# Nanobody edits against a TraR/DksA family regulator

The target is a TraR/DksA family transcriptional regulator from Candidatus Jorgensenbacteria, possibly a single domain of it.

Target sequence: MSLSEKQIKEFETRLLAEKKEIEEGIEKMRADLDFGDDTDHLDEEADETEEMTKFIGVKKPLEEKMAAIDVALERIKNGTYDKCESCGKEIELEVLEAAPESGLCKSCKIK

Starting nanobody (numbered sequentially, not by an antibody scheme): DVQLVESGGGLVQPGGSLRLSCAASESIAGIIYMAWYRQGPGEQRELVAVILRLGITGYADSVKGRFTISRDNAKNMVYLLMSNLRPEDTAVYYCNRGRKSPWGQGTQVTVSS

Here is the predicted structure of the unmutated complex.
Amino acid sequence: MSLSEKQIKEFETRLLAEKKEIEEGIEKMRADLDFGDDTDHLDEEADETEEMTKFIGVKKPLEEKMAAIDVALERIKNGTYDKCESCGKEIELEVLEAAPESGLCKSCKIK
Amino acid sequence: DVQLVESGGGLVQPGGSLRLSCAASESIAGIIYMAWYRQGPGEQRELVAVILRLGITGYADSVKGRFTISRDNAKNMVYLLMSNLRPEDTAVYYCNRGRKSPWGQGTQVTVSS
């Protein structure tokens, strides 16, 4: 069962909204870490360095999701959105409803 | 000011589970992200998990696969489901809408055999 053009458009809308939200969320978290200290000549303070390390750890999964969203948006443009990147079979609707950035069908996600 | 009240902590054995709750005094539907932090004895408060307005989540490596953050905008609640707890998860847990916002009292989680 292939996705309709309407279904693909609905997923595209979700992907764009999620990308914008990730961008805004990362910027807000970064701004919340900004103590107004923009000088680097005194080296980093231990507190600021540790907090930046924790932020980077949480930020990385969000950036990975945003990259997967960008790939999914390209696949919509190329007409391959609903085809598994590993085996070429159709990606199940339930997989895409749970995670519209998915590029793998259910069996290939398990490995 | 949004007031946040954490609850659900307690004493558990290693491998156990707890569900923390964060009750907000005002609507959280428009808040860009909500987060759980924790602070162990003699340690600085560290970010544990975030959840964005649309439900997108992120986790620190130390808890990934074991903790799940969720939000219920209708009830103005944020949750942290903790499973397979370890002694190093012992801390006071706080929820917040950003580290510059006022902090609540937190809820103590103690993982001890």
């Amino acid at each position: 069962m292939s996705l309709s053009e309407k279904q693909i458009k609905e997923f595209e809308t979700r992907l764009l909204a999620e990308k914008k939200e990730i961008e805004e969320g990362i910027e807000k978290m970064r701004a919340d870490l900004d103590f107004g200290d923009d000088t680097d000549h005194l080296d980093e303070e231990a507190d600021e360095t540790e907090e930046m390390t924790k932020f980077i750890g949480v930020k990385k999964p969000l950036e990975e999701k945003m990259a997967a969203i960008d790939v999914a948006l390209e696949r919509i443009k190329n007409g391959t959105y609903d085809k598994c990147e590993s085996c070429g079979k159709e990606i199940e609707l339930e997989v895409l409803e749970a995670a519209p950035e998915s590029g793998l069908c259910k069996s290939c996600k398990i490995k | 000011d949004v007031q946040l009240v954490e609850s659900g902590g307690g004493l558990v054995q290693p491998g156990g589970s707890l569900r923390l709750s964060c009750a907000a005094s005002e609507s959280i539907a428009g808040i860009i992200y909500m987060a759980w932090y924790r602070q162990g004895p003699g340690e600085q408060r560290e970010l544990v998990a975030v959840i964005l307005r649309l439900g997108i989540t992120g986790y620190a490596d130390s808890v990934k696969g074991r903790f799940t953050i969720s939000r219920d905008n209708a009830k103005n609640m944020v949750y942290l489901l903790m499973s397979n707890l370890r002694p190093e998860d012992t801390a006071v847990y706080y929820c917040n809408r950003g580290r510059k916002s006022p902090w609540g009292q937190g809820t103590q989680v103690t993982v001890s055999s």

All structures here are computed, so read every effect on binding as a prediction rather than a measurement.

## L54A

Problem: What happens when L54A shortens a leucine in the binder's CDR2?

Solution: The edit is predicted to be neutral, and the running best stays. Leu54 rests against target Glu18 and Glu21 and makes a backbone hydrogen bond to Glu21. Alanine retains only the packing against Glu21, while binder Arg99 loses touch with target Asp32. The leucine's bulk appears dispensable.

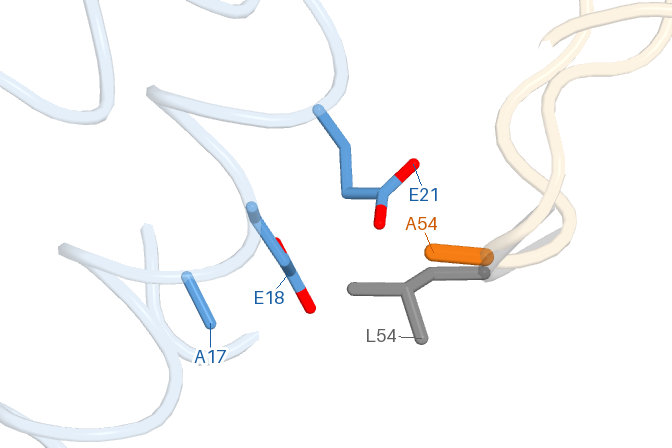
L54A beside target Ala17, Glu18 and Glu21, with the old side chain gray, the new one orange and target residues blue. The close-ups each come from a single predicted structure, whose polar contacts are dashed; a bond that most other predictions lack is treated as absent in the text.

## L52Y

Problem: How does L52Y, which puts an aromatic ring into CDR2, compare with the running best?

Solution: It scores far below and is dropped. Leu52 nestles against Glu21 and Ile22 on a target helix, whereas the tyrosine variant has no reliable modeled pose. A larger, rigid ring probably does not fit the space that leucine fills.

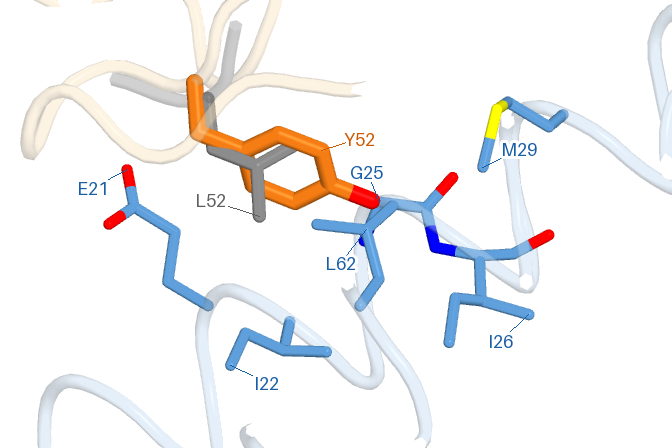
L52Y with target Glu21, Ile22, Gly25, Ile26, Met29 and Leu62.

## G98I

Problem: G98I gives a CDR3 glycine a branched hydrocarbon side chain. What is the effect?

Solution: The edit is predicted to be beneficial, and this variant becomes the running best. Glycine only grazes target Asp32, but isoleucine packs against Met29, Asp32 and Leu33, plausibly covering a hydrophobic patch left unused.

Other binder residues adjust. Tyr33 gains packing on target Asp32, Arg45 forms a salt bridge with Asp38, and Arg99 exchanges its Asp32 contact for a hydrogen bond to the Leu33 backbone. Binder Arg53 loses its salt bridge to target Glu24.

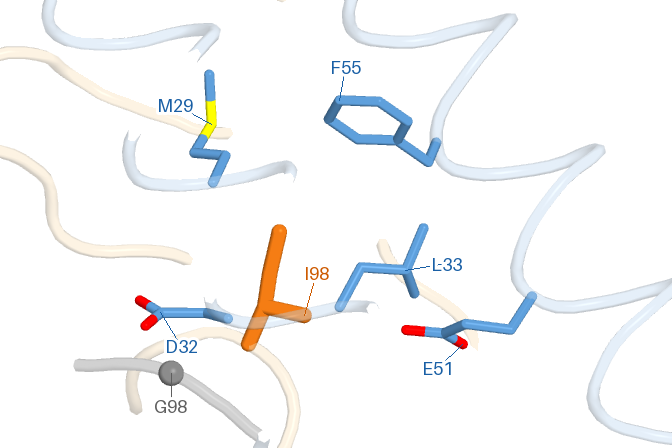
G98I with target Met29, Asp32, Leu33, Glu51 and Phe55, the old binder overlaid on the new pose.

## L54E

Problem: How does the binder respond when L54E places a negative charge in CDR2?

Solution: The variant is far inferior by the score and is discarded. Leu54 packs against target Glu21 and hydrogen bonds to it through the backbone; with glutamate, no dependable pose emerges. Since alanine is tolerated here, repulsion from this acidic stretch of the target is likelier to be the cause than lost packing.

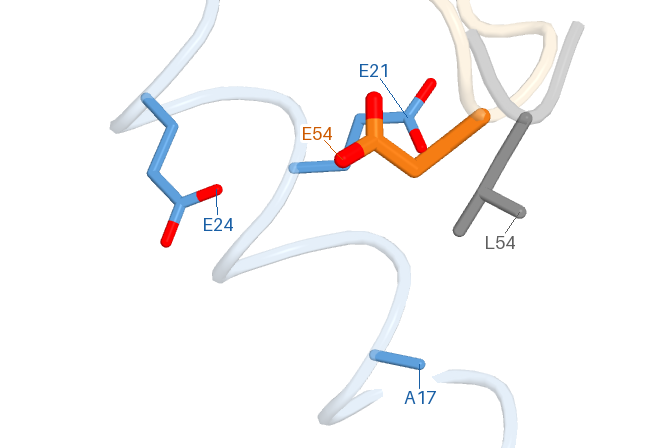
L54E with target Ala17, Glu21 and Glu24, the variant overlaid on the earlier design's pose.

## T57P

Problem: What follows from T57P, which introduces a proline into CDR2?

Solution: This variant scores above the running best and replaces it. Threonine brushes target Leu62, proline brushes Pro61 and Leu62, and the salt bridge from binder Arg45 to target Asp38 disappears. These contacts do not explain the gain, though proline may steady the backbone in a suitable shape.

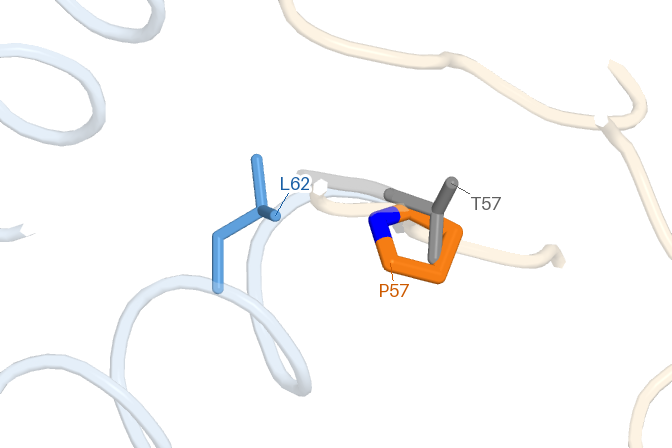
T57P beside target Leu62.

## V50F

Problem: V50F swaps a small CDR2 side chain for a large one, both hydrophobic. How does it fare?

Solution: The edit is predicted to be strongly deleterious and is not kept. Val50 lies against target Met29 and Val58, bridging two helices. The phenylalanine variant cannot be placed with confidence, which suggests there is too little room for a ring.

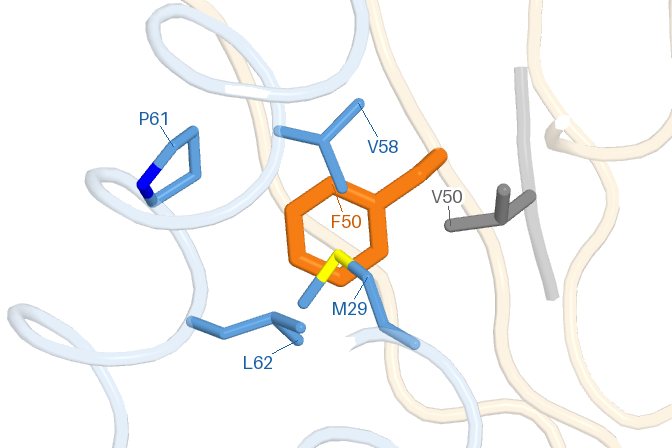
V50F with target Met29, Val58, Pro61 and Leu62.

## Y59E

Problem: What does Y59E do by replacing an aromatic residue with an acid at the end of CDR2?

Solution: The variant is superior by the score and becomes the running best, which now carries G98I, T57P and Y59E. Tyrosine and glutamate both just skim target Gly57, Val58 and Pro61. Binder Leu47, in the framework, gains packing against target Lys54, so the benefit may be indirect. The contacts at position 59 itself offer no explanation.

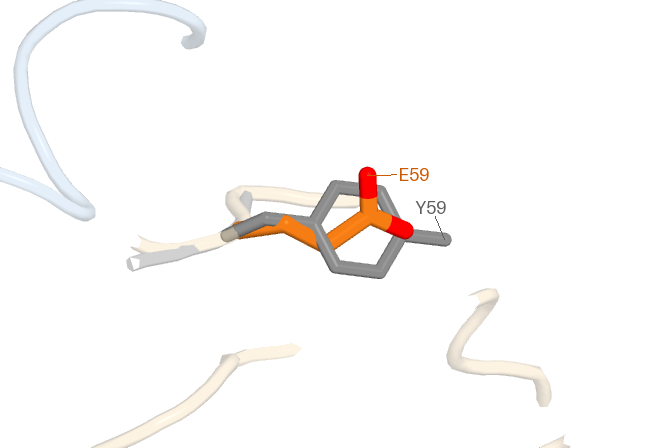
Y59E, with no target residue close enough to be drawn.

## I56L

Problem: Does it matter if I56L moves the branch point of a CDR2 side chain?

Solution: The variant scores level with the running best, which is retained. Both isomers pack against target Glu18, Ile22 and Lys65, so either shape seems to serve. Binder Arg99 loses its salt bridge to target Glu51 at no evident cost.

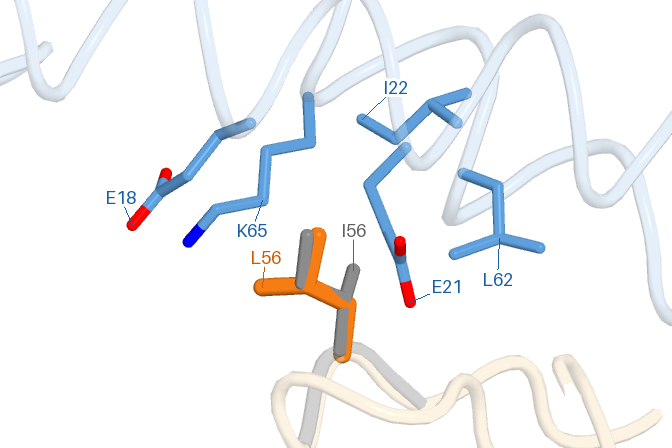
I56L with target Glu18, Glu21, Ile22, Leu62 and Lys65.

## R99Y

Problem: How does R99Y, which exchanges a positive charge in CDR3 for an aromatic ring, affect the design?

Solution: It scores far below the running best and is set aside. Arg99 hydrogen bonds to the backbone of target Leu33, packs against Leu33 and Gly36, pairs backbone to backbone with Asp37 and Asp38, and forms a salt bridge with Glu51. Tyrosine merely grazes Asp32.

Elsewhere, binder Glu46 moves away from target Glu50 and loses its salt bridge to Lys54, binder Leu52 leaves target Leu62, and binder Ile56 picks up Glu21. Arginine's reach and charge probably help anchor CDR3 along the target's acidic loop.

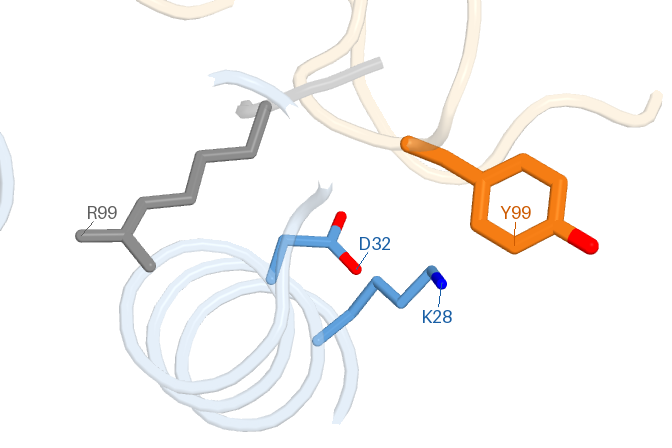
R99Y with target Lys28 and Asp32, the old binder overlaid on the new pose.

## R97H

Problem: What is the outcome of R97H at the base of CDR3?

Solution: A strongly deleterious effect is predicted, so arginine stays. Neither residue touches the target steadily, leaving no direct explanation. However, binder Tyr33 loses packing on target Asp32, binder Leu47 loses Lys54, and binder Glu46 drifts from the like-charged Glu50. Arg97 may support the loop's shape or supply useful charge near an acidic surface.

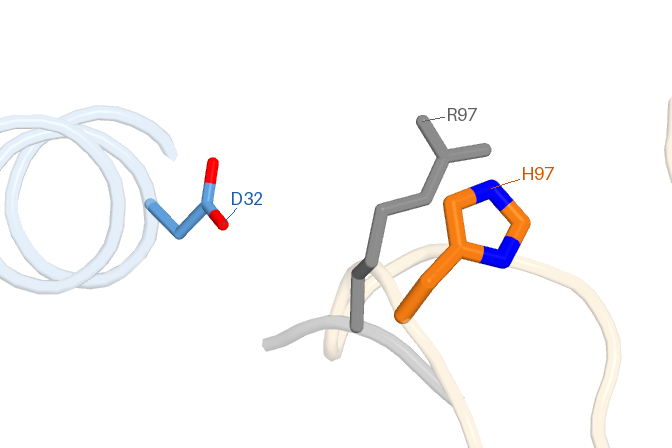
R97H with target Asp32.

## I98V

Problem: I98V trims one carbon from a CDR3 side chain. How does the variant compare?

Solution: It is inferior by the score, and isoleucine is kept. Valine still meets target Met29, Asp32 and Leu33. Binder Arg99 gains packing on target Glu51, while binder Leu52 loses Leu62. The shorter side chain presumably fills the same patch less completely.

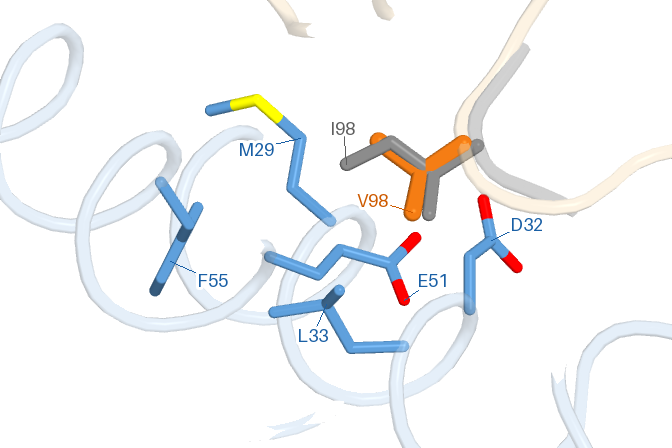
I98V with target Met29, Asp32, Leu33, Glu51 and Phe55.

## Y33F

Problem: What happens when Y33F removes a hydroxyl group from CDR1?

Solution: The variant scores far below the running best and is rejected. Binder Tyr33 packs against target Lys28, Met29 and Asp32 and hydrogen bonds to Asp32. Phenylalanine keeps Lys28 and Met29 and adds Gly25, but loses Asp32 altogether.

Binder Leu52 and Ile98 also lose target Leu62 and Leu33, respectively, and binder Glu46 moves away from target Glu50. The hydroxyl's bond seems to help seat the wider interface.

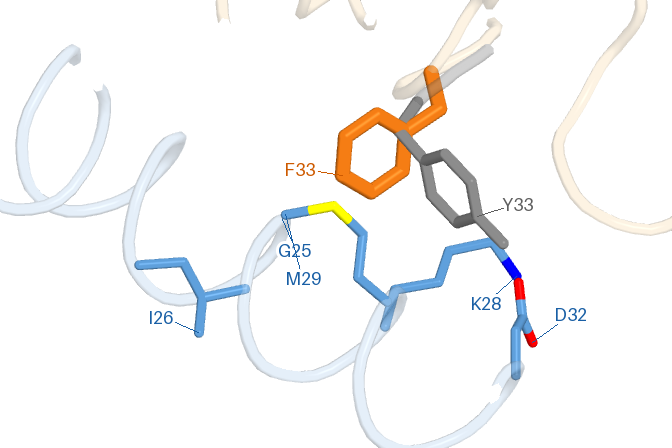
Y33F with target Gly25, Ile26, Lys28, Met29 and Asp32.

## Y33R

Problem: How does Y33R, a long cationic side chain at the same CDR1 position, perform?

Solution: This edit is predicted to be highly deleterious, and the running best stands. Arginine could in principle pair with target Asp32, yet the variant has no trustworthy pose. It probably cannot reproduce tyrosine's ring packing against target Lys28 and Met29, and Lys28 may repel it.

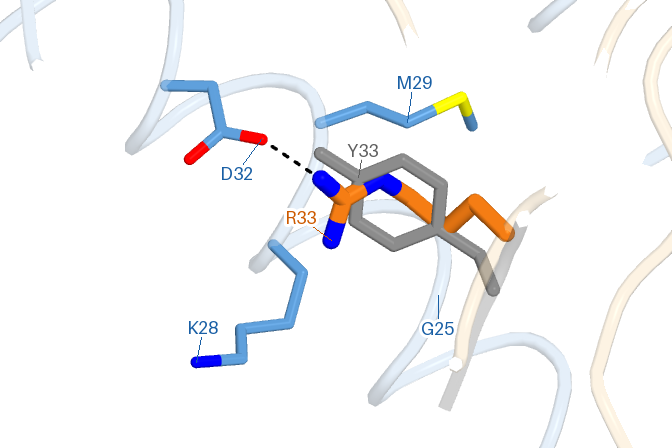
Y33R with target Gly25, Lys28, Met29 and Asp32.

## I98D

Problem: What is the effect of I98D, which makes a hydrophobic CDR3 position acidic?

Solution: The variant scores below the running best and is not carried forward. In place of isoleucine's packing on target Met29, Asp32 and Leu33, aspartate only brushes Lys28 and Asp32. Binder Arg99 loses its hydrogen bonds to target Leu33 and Asp37 and its packing on Gly36, although binder Ile32 gains Glu21. A carboxylate likely suits neither the hydrophobic patch nor the neighboring Asp32.

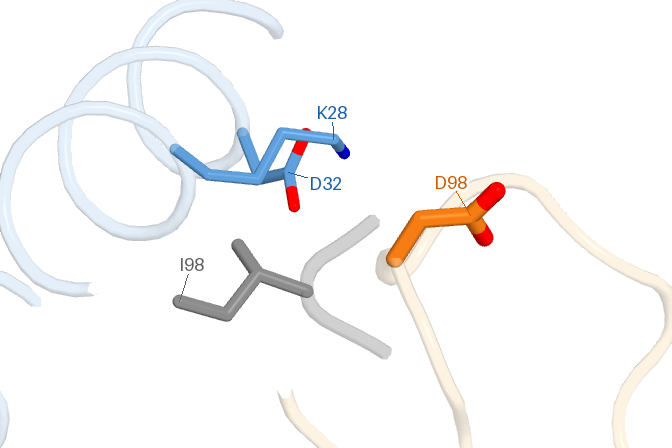
I98D with target Lys28 and Asp32, the old binder overlaid on the new pose.

## K100R

Problem: K100R exchanges one basic residue for another in CDR3. What results?

Solution: The predicted effect is neutral, so lysine remains. Lys100 forms a salt bridge with target Asp37, whereas arginine makes only glancing contact with Asp37 and Asp38. That particular bridge appears inessential, at least while a positive charge stays nearby.

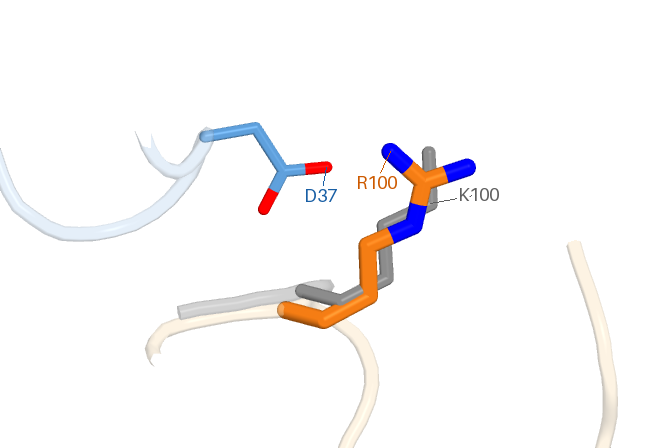
K100R beside target Asp37.

## S101V

Problem: How does S101V, a polar-to-hydrophobic edit in CDR3, change the design?

Solution: It scores about the same as the running best and is not adopted. Serine's backbone hydrogen bond to target Asp37 gives way to valine packing on that residue. Binder Arg99 adds packing on target Asp38, and binder Glu46 shifts away from Glu50. The gains and losses may roughly cancel.

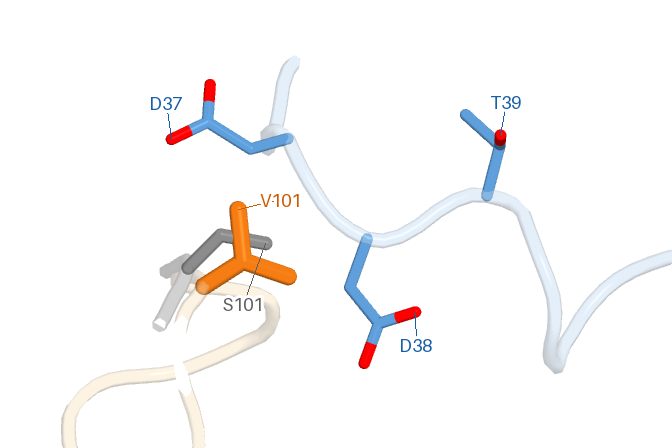
S101V with target Asp37, Asp38 and Thr39.

## Y33K

Problem: What happens when Y33K puts a flexible chain tipped with an amine into CDR1?

Solution: The variant is far inferior by the score, and tyrosine is retained. No confident placement is found to replace tyrosine's contacts with target Lys28, Met29 and Asp32. Taken with phenylalanine and arginine, this suggests that the position needs both a ring and a hydrogen bond donor.

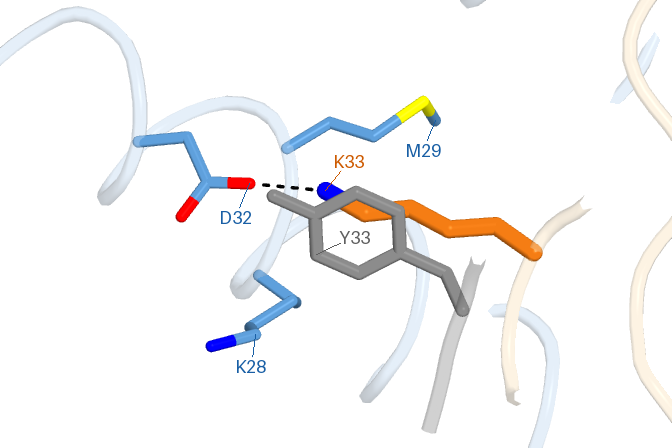
Y33K with target Lys28, Met29 and Asp32.

## L52N

Problem: How does L52N, which places a polar amide of similar size in CDR2, fare?

Solution: It is predicted to be strongly deleterious and is dropped. In the running best, Leu52 packs against target Glu21, Ile22 and Leu62; the asparagine variant yields no reliable pose. Burying an amide there is probably costly. Since tyrosine also fares badly, both size and hydrophobicity seem to matter.

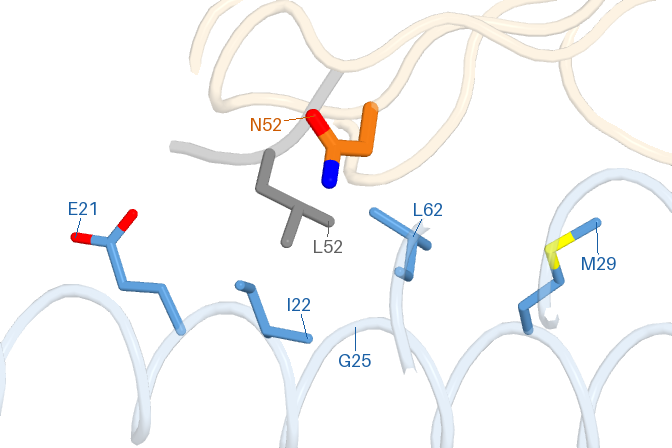
L52N with target Glu21, Ile22, Gly25, Met29 and Leu62.

## What this target wants from a binder

The best design overall combines G98I, T57P and Y59E. It scores far above the starting nanobody, and its interface is predicted with confidence.

Final sequence: DVQLVESGGGLVQPGGSLRLSCAASESIAGIIYMAWYRQGPGEQRELVAVILRLGIPGEADSVKGRFTISRDNAKNMVYLLMSNLRPEDTAVYYCNRIRKSPWGQGTQVTVSS

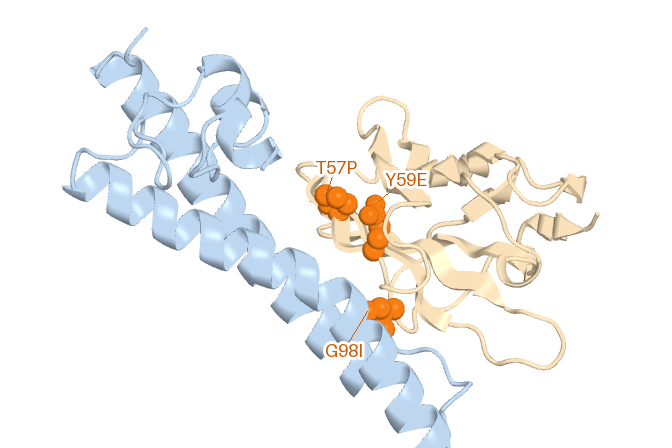
The final complex, with the target pale blue, the binder pale orange and side chains that differ from the start as orange spheres.

The predictions favor well-fitted aliphatic side chains against the target's helices: binder Val50 on Met29 and Val58, binder Leu52 on Ile22 and Leu62, and binder Ile98 on Met29 and Leu33. They also favor tyrosine at binder position 33, bonded to target Asp32, and arginine at 99, running along the loop that holds target Asp37 and Asp38. Binder Arg97, Pro57 and Glu59 are preferred despite little or no direct contact.

There is more latitude at binder positions 54 (leucine or alanine), 56 (isoleucine or leucine), 100 (lysine or arginine) and 101 (serine or valine).

The predictions argue against aromatic rings at binder positions 50 and 52, a polar amide at 52, acids at 54 and 98, and a smaller side chain at 98. They likewise disfavor every replacement tried for binder Tyr33, Arg97 and Arg99.